The starting design was a helical minibinder of 76 residues, set against the bacterial protein ArsC.

Target sequence: MTKRQVLFLCTGNSCRSQLAEAIVNARLGDRWQAVSAGTVPAGYVHPLAMAALAEIGIHHAGRSKLADEFRDVAFDVVVTVCDAAAEECPLWLGLGRRVHHSFPDPARTGDMADFRAVRDAIAREIPLLLEQMTA

Starting binder sequence: GEALERFYQALANFEAAFRAVVEEGDPDAREEFERYREELERLFEEHEEVQEYAESFRQFYEGIRRRIERVERRNQ

Predicted complex (target, then binder):
Amino acid sequence: MTKRQVLFLCTGNSCRSQLAEAIVNARLGDRWQAVSAGTVPAGYVHPLAMAALAEIGIHHAGRSKLADEFRDVAFDVVVTVCDAAAEECPLWLGLGRRVHHSFPDPARTGDMADFRAVRDAIAREIPLLLEQMTA
Amino acid sequence: GEALERFYQALANFEAAFRAVVEEGDPDAREEFERYREELERLFEEHEEVQEYAESFRQFYEGIRRRIERVERRNQ
């Protein structure tokens, strides 16, 4: 069966979009294939995002990358996970399947507790969002 | 455990030093930035439970270093 494809977009592609990609692939990978990208990629994945995923058994091989890498992919859903990405989302990513669902930026504090909180919010909320988009 | 908590604290200190360099222009923060980087590298060498974060940290460091170098060139 062909999986549905989702793109998670934020500015840096270093924290929130990486968390969302990793969680969807690990927990919904039977139905979804997730990738993530940035509008202005940071060039790294934040080490605390990787640590937060590892705490729940997810070992993510993430890379911060420009959305242009996926220009030839027809995504079923594009989710903007930060407010800046919603405004900066390229028009070519598909206007009819875009949804905005933002999360706080845990890197503002650098506190592991904030990375855990955002990880848990993503794990709770994104699967529900994807179910709604396919109902 | 204890190594993970040391890693979280060292990374927070490293990131604070980075912000002090680029946002505040603090000349002492450049030395602190490198000192915390060295502490993190020692943690990776000494503690197997944090070694899996070494590559992500080195990518993080490279991105941060480039930003610091741009700020330092502007101030010259």

Every structure and binding outcome here was computed, and none was measured in an experiment.

The binder laid its first and third helices across the target. From helix 1, Tyr8 leaned on the target's Leu48 and Met112 and hydrogen-bonded to its Glu55, while Leu11 covered target Pro47 and Leu48. Farther along, the binder's Glu15 hydrogen-bonded to target His46, and its Arg19 to the backbone of target Ala107. From helix 3, Tyr53 rested on the target's Met50 and Ala51, and Phe60 nestled against target Tyr44, His46 and Pro47. Each round tried one or two swaps on the working design, meaning the best variant so far.

## Round 1: L11K+A12L

In binder helix 1, Leu11 covered target Pro47 and Leu48, and Ala12 grazed target Gly110. Carrying L11K+A12L, the binder was predicted to fall far short of the working design, which stayed in place.

No reliable bound arrangement emerged. Burying lysine's charge against a nonpolar patch was a plausible cause, though the larger residue at position 12 may have contributed.

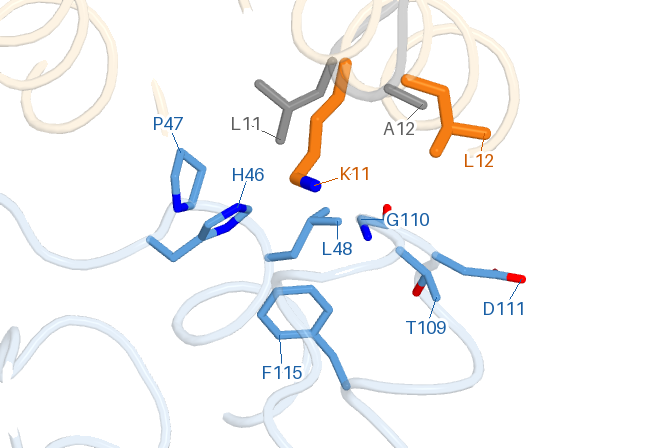
L11K+A12L laid onto the earlier pose, with old side chains gray, new ones orange, and target residues, including Pro47, Leu48 and Gly110, blue. Only one of the repeated predictions is pictured each time, with dashes for its possible hydrogen bonds; a bond that most other predictions lack is treated as absent in the text.

## Round 2: Y53F+S56Q

In binder helix 3, Tyr53 lay on target Met50 and Ala51, while Ser56 skimmed target Val45, Pro47 and Met50. With Y53F+S56Q, binding was expected to be about the same, and the pair was set aside.

Phe53 kept the tyrosine's partners and added target Ala54, and Gln56 settled against target Val45 and Met50. The extra contact brought no evident benefit.

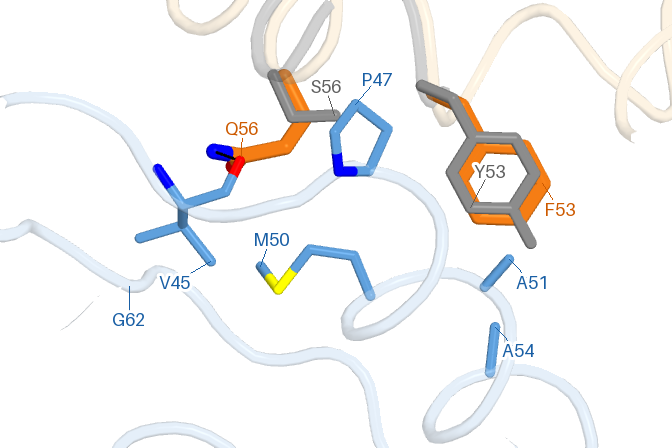
Y53F+S56Q beside target Val45, Pro47, Met50, Ala51 and Ala54.

## Round 3: F7V+A12S

The binder's Phe7 only brushed target Pro47 and Leu48, as its Ala12 did target Gly110. For F7V+A12S, the predicted outcome was a large loss of affinity, and neither swap was kept.

The variant could not be placed with confidence, which such light contacts hardly explain. Perhaps the Phe7 ring supported the binder's own helices, but its role could not be separated from that of position 12.

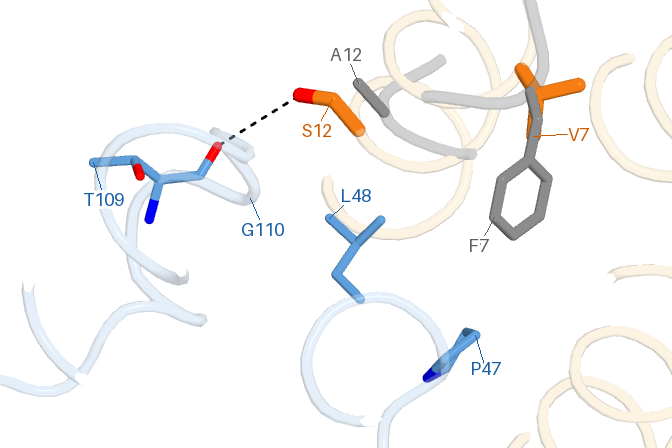
F7V+A12S with target Pro47, Leu48, Thr109 and Gly110.

## Round 4: Y53F

On its own, Y53F removed the hydroxyl from the binder ring facing target Met50 and Ala51. This variant was a far stronger predicted binder and became the working design.

Phe53 again reached target Ala54. The binder's Glu52 also gained a hydrogen bond to target His59, and its Phe57 met target Pro47. A wholly nonpolar ring probably suited the methionine and alanine surface better. By comparison, S56Q appeared to have cancelled this benefit in round 2.

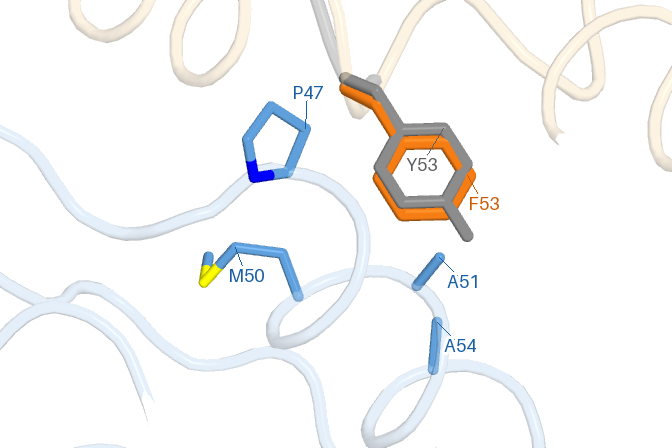
Y53F against target Pro47, Met50, Ala51 and Ala54.

## Round 5: L11E

The swap L11E put an acid where the binder's Leu11 lay over target Pro47 and Leu48. The modelled hold on the target became much looser, so leucine stayed.

There was no trustworthy pose to inspect. Variants with either charge here had now fared badly, suggesting that this patch favored a nonpolar partner, which sheds water more easily.

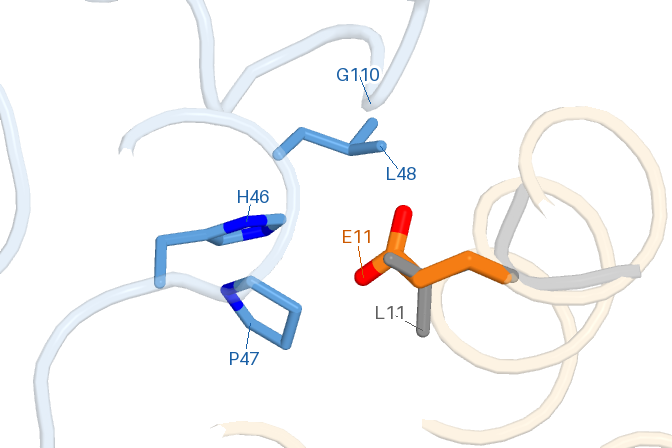
L11E laid onto the earlier pose, near target His46, Pro47, Leu48 and Gly110.

## Round 6: G1D+E15V

The binder's Gly1 had no lasting contact with the target, whereas its Glu15 hydrogen-bonded to target His46. G1D+E15V seemed to leave predicted affinity far lower and was dropped.

Asp1 made no steady contact either, and Val15 sat against target His46 and Pro47 without the bond. New contacts appeared, including binder Phe18 with target Tyr44, but helix 3 lost the links from Glu52 to target His59, Phe53 to target Met50 and Phe57 to target Pro47. The binder may have shifted into a poorer fit.

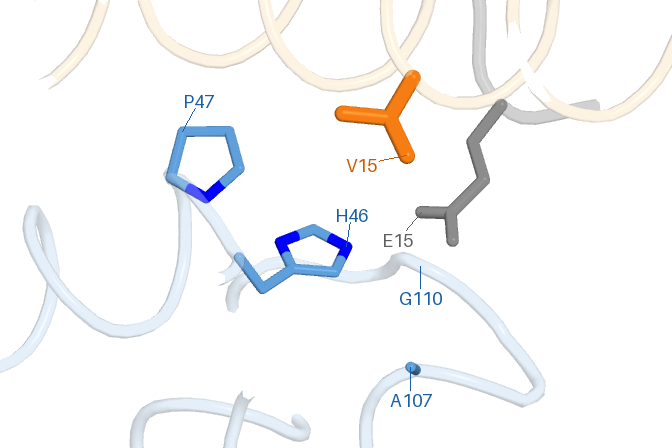
E15V among target His46, Pro47, Ala107 and Gly110.

## Round 7: E15N+F60L

Both binder residues touched target His46: Glu15 by a hydrogen bond, and Phe60 with a ring that also met target Tyr44 and Pro47. The binder carrying E15N+F60L was predicted to underperform the working design by a wide margin and went no further.

Asn15 bonded to the backbone of target Thr109 instead, and Leu60 kept only Tyr44 and Pro47. Although binder Ser56 gained contact with target Pro47, withdrawing both side chains from His46 may have cost more.

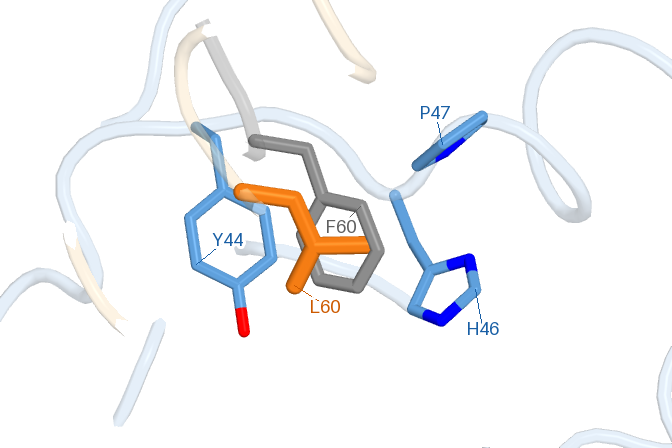
F60L facing target Tyr44, His46 and Pro47.

## Round 8: E15V+F60M

E15V+F60M again replaced the binder's Glu15, bonded to target His46, and its Phe60, seated on target Tyr44, His46 and Pro47. With these swaps, binding was expected to be compromised, so the working design stood.

Met60 preserved all the ring's partners, but Val15 found no steady one. Binder Arg19 met target Arg108, and binder Ser56 took over from Phe57 on target Pro47. The contacts pointed toward position 15 as the likelier liability, without proving it.

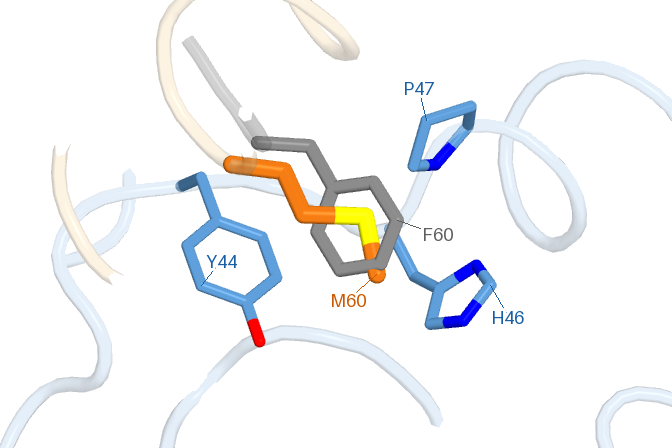
F60M next to target Tyr44, His46 and Pro47.

## Round 9: F60M+G63A

The binder's Phe60 spanned target Tyr44, His46 and Pro47, while Gly63, a turn along helix 3, scarcely reached that tyrosine. The prediction for F60M+G63A was a large gain of affinity, and both swaps entered the working design.

Met60 lay against target Tyr44 and Pro47, and Ala63 pressed on Tyr44. Binder Ser56 again replaced Phe57 on target Pro47. Alanine adds a methyl group and generally steadies a helix better than glycine, while flexible methionine may have eased the fit. Neither swap was tested alone.

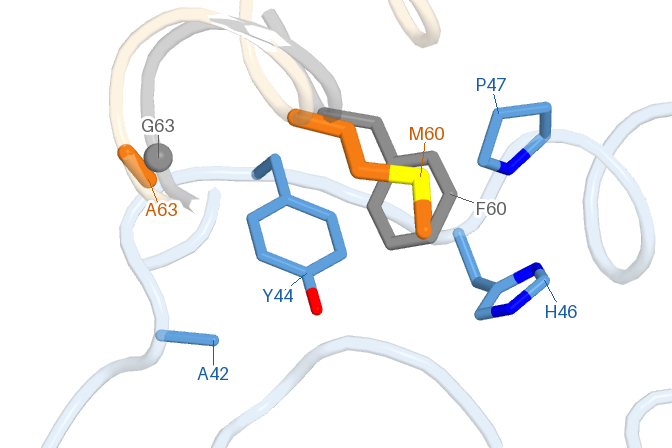
F60M+G63A with target Ala42, Tyr44, His46 and Pro47.

## Round 10: L11V+I64L

The binder's Leu11 covered target Pro47 and Leu48, and its Ile64 lightly touched target Tyr44. With L11V+I64L, it was a stronger predicted binder, and this became the working design.

Val11 retained only target Leu48, while Leu64 made fuller contact with Tyr44. Binder Phe7 closed onto target Leu48, and binder Phe57 returned to target Pro47. Together, the reshaped nonpolar side chains probably let both helices seat more snugly.

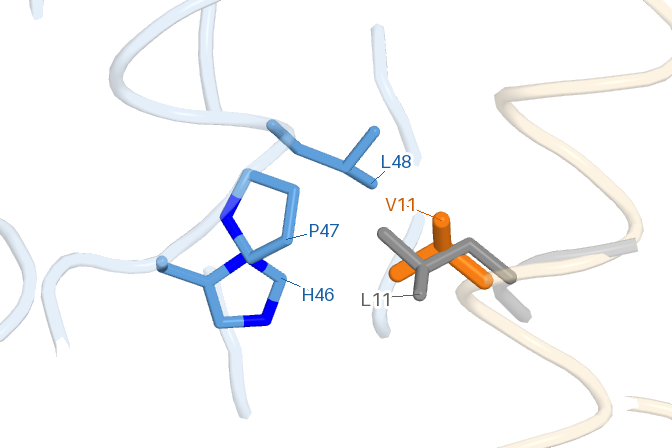
L11V beside target His46, Pro47 and Leu48.

## Round 11: Q51R

The swap Q51R added a positive charge in binder helix 3, where Gln51 had no consistent target contact. The modelled hold was neither appreciably tighter nor looser, and glutamine remained.

Arg51 did not engage the target either, which likely explained the indifference.

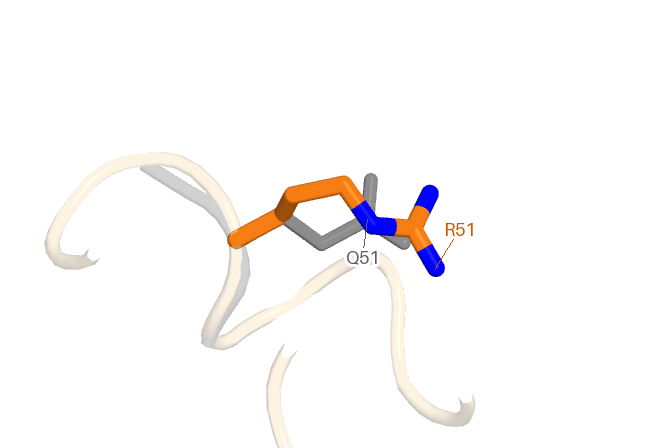
Q51R, with no target residue near enough to be drawn.

## Round 12: E52Q+A63M

The binder's Glu52 hydrogen-bonded to target His59, and its Ala63 touched target Tyr44. E52Q+A63M appeared to leave computed affinity about where it was and was not carried forward.

Gln52 lost the bond, merely brushing target Ala54 and His59, while Met63 stretched across target Gly43 and Tyr44. A loss and a gain may have balanced, or both may have mattered little.

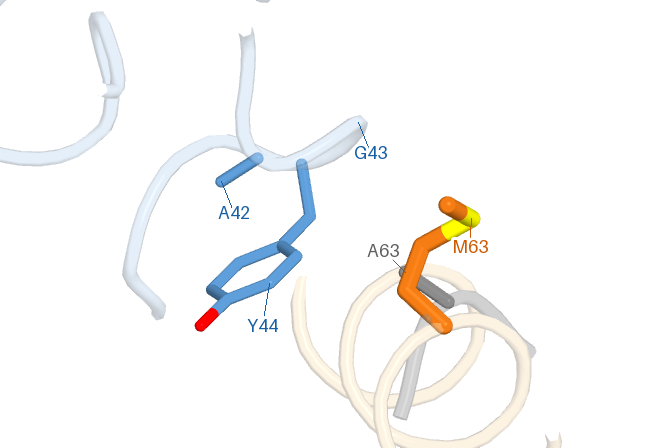
A63M near target Ala42, Gly43 and Tyr44.

## Round 13: A12I+F57R

The binder's Ala12 just reached target Gly110, and its Phe57 rested on target Pro47. Carrying A12I+F57R, the binder was predicted to trail the working design badly, and the pair was discarded.

No dependable pose was found. Arginine may have forced a charge against the nonpolar proline, or branched isoleucine may have crowded the target loop around Gly110.

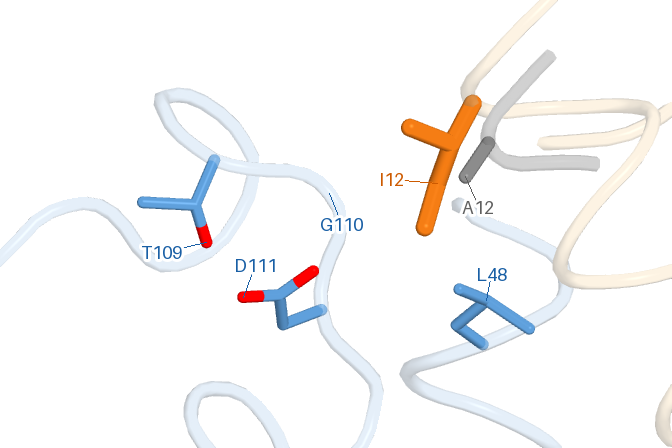
A12I laid onto the earlier pose, with target Leu48, Thr109, Gly110 and Asp111.

## Round 14: S56N+F57V

The binder's Ser56 and Phe57 both leaned on target Pro47. With S56N+F57V, binding was expected to be essentially untouched, so the working design did not change.

Both new residues kept that contact, and Asn56 added a hydrogen bond to the backbone of target Val45, while binder Phe7 lost target Leu48. In this pairing, a smaller nonpolar residue seemed sufficient at position 57.

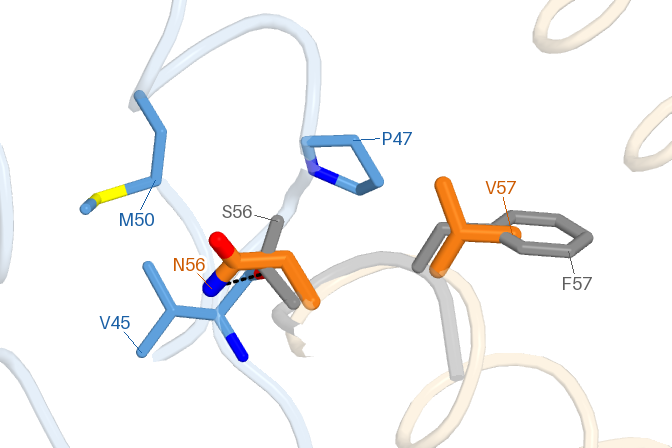
S56N+F57V against target Val45, Pro47 and Met50.

## Round 15: A12N+S56M

The binder's Ala12 grazed target Gly110, and its Ser56 sat on target Pro47. For A12N+S56M, the predicted outcome was no real change in affinity, and neither swap was adopted.

Asn12 nestled against target Gly110, hydrogen-bonding to target Asp111 and the backbone of Thr109 and Gly110. Met56 covered target Val45, Pro47 and Met50. Losses elsewhere may have offset this: binder Phe53, Phe57 and Gln59 let go of target Ala54, Pro47 and Tyr44, respectively.

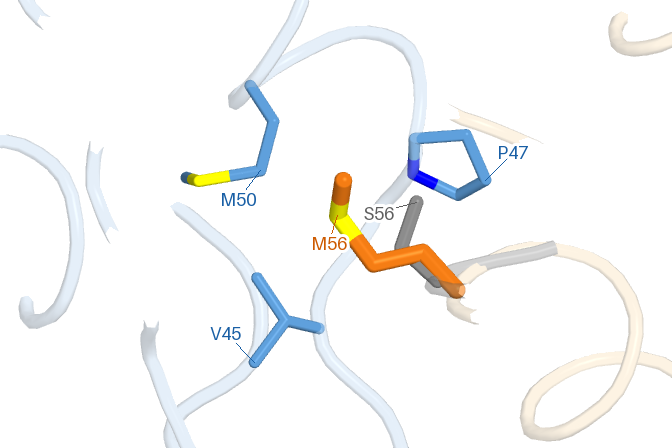
S56M alongside target Val45, Pro47 and Met50.

## Round 16: E15H+S56A

The binder's Glu15 hydrogen-bonded to target His46, and its Ser56 touched target Pro47. E15H+S56A seemed to leave predicted affinity roughly where it stood, and the working design was retained.

Ala56 stayed on the proline, His15 only skimmed target Tyr44, His46 and Ala107, and binder Phe7 lost target Leu48. The bond to His46 thus appeared dispensable here, so its loss alone may not explain the earlier results at position 15.

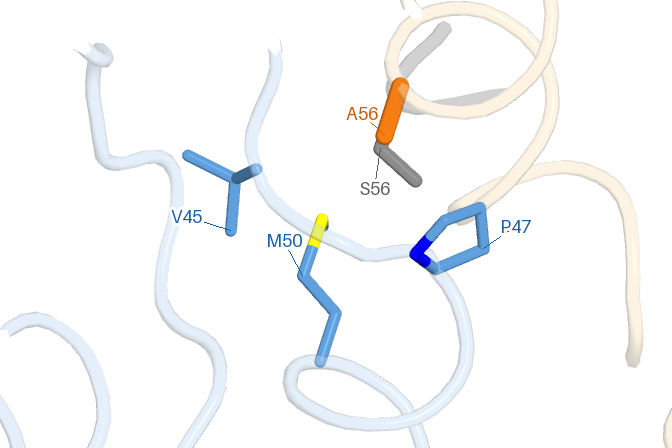
S56A with target Val45, Pro47 and Met50.

## The final design

The best design overall came from round 10. It carried L11V+Y53F+F60M+G63A+I64L and was predicted to bind far better than the start, with a confidently modelled interface.

Final binder sequence: GEALERFYQAVANFEAAFRAVVEEGDPDAREEFERYREELERLFEEHEEVQEFAESFRQMYEALRRRIERVERRNQ

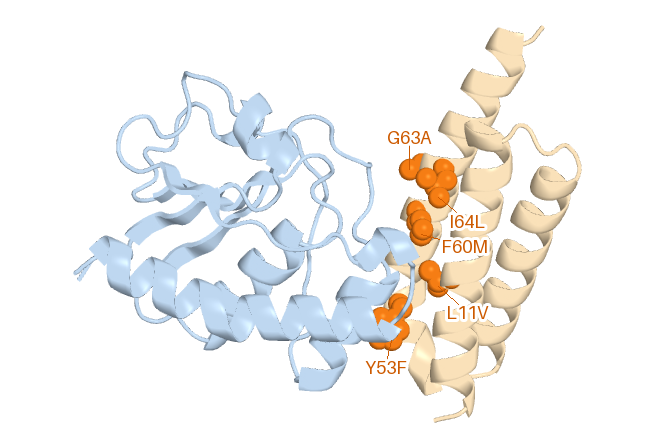
The whole final complex, with the target pale blue, the binder pale orange, and side chains that differ from the start as orange spheres.

## What this target wants

The predictions favored nonpolar cover for the target's surface from Tyr44 to Ala54. On binder helix 1, Phe7, Tyr8 and Val11 gathered around target Leu48. On helix 3, Phe53 covered target Met50, Ala51 and Ala54, and its advantage over tyrosine was the only gain traced to a single swap. Binder Ser56, Phe57 and Met60 met target Pro47, while binder Gln59, Met60, Ala63 and Leu64 surrounded target Tyr44, where aliphatic side chains did well in combination.

Hydrogen bonds bordered this patch, joining binder Tyr8 to target Glu55, Glu15 to target His46, and Glu52 to target His59. Histidine at position 15 and glutamine at 52 were tolerated in paired swaps, whereas every variant with valine or asparagine at 15 lost ground.

The clearest thing to avoid was a charge at binder position 11. Glutamine at 56 also looked unfavorable, and valine at 7, leucine or isoleucine at 12, and arginine at 57 were suspect, though tried only in pairs. Overall, the predictions favored a close nonpolar fit across both helices over simply adding contacts or hydrogen bonds.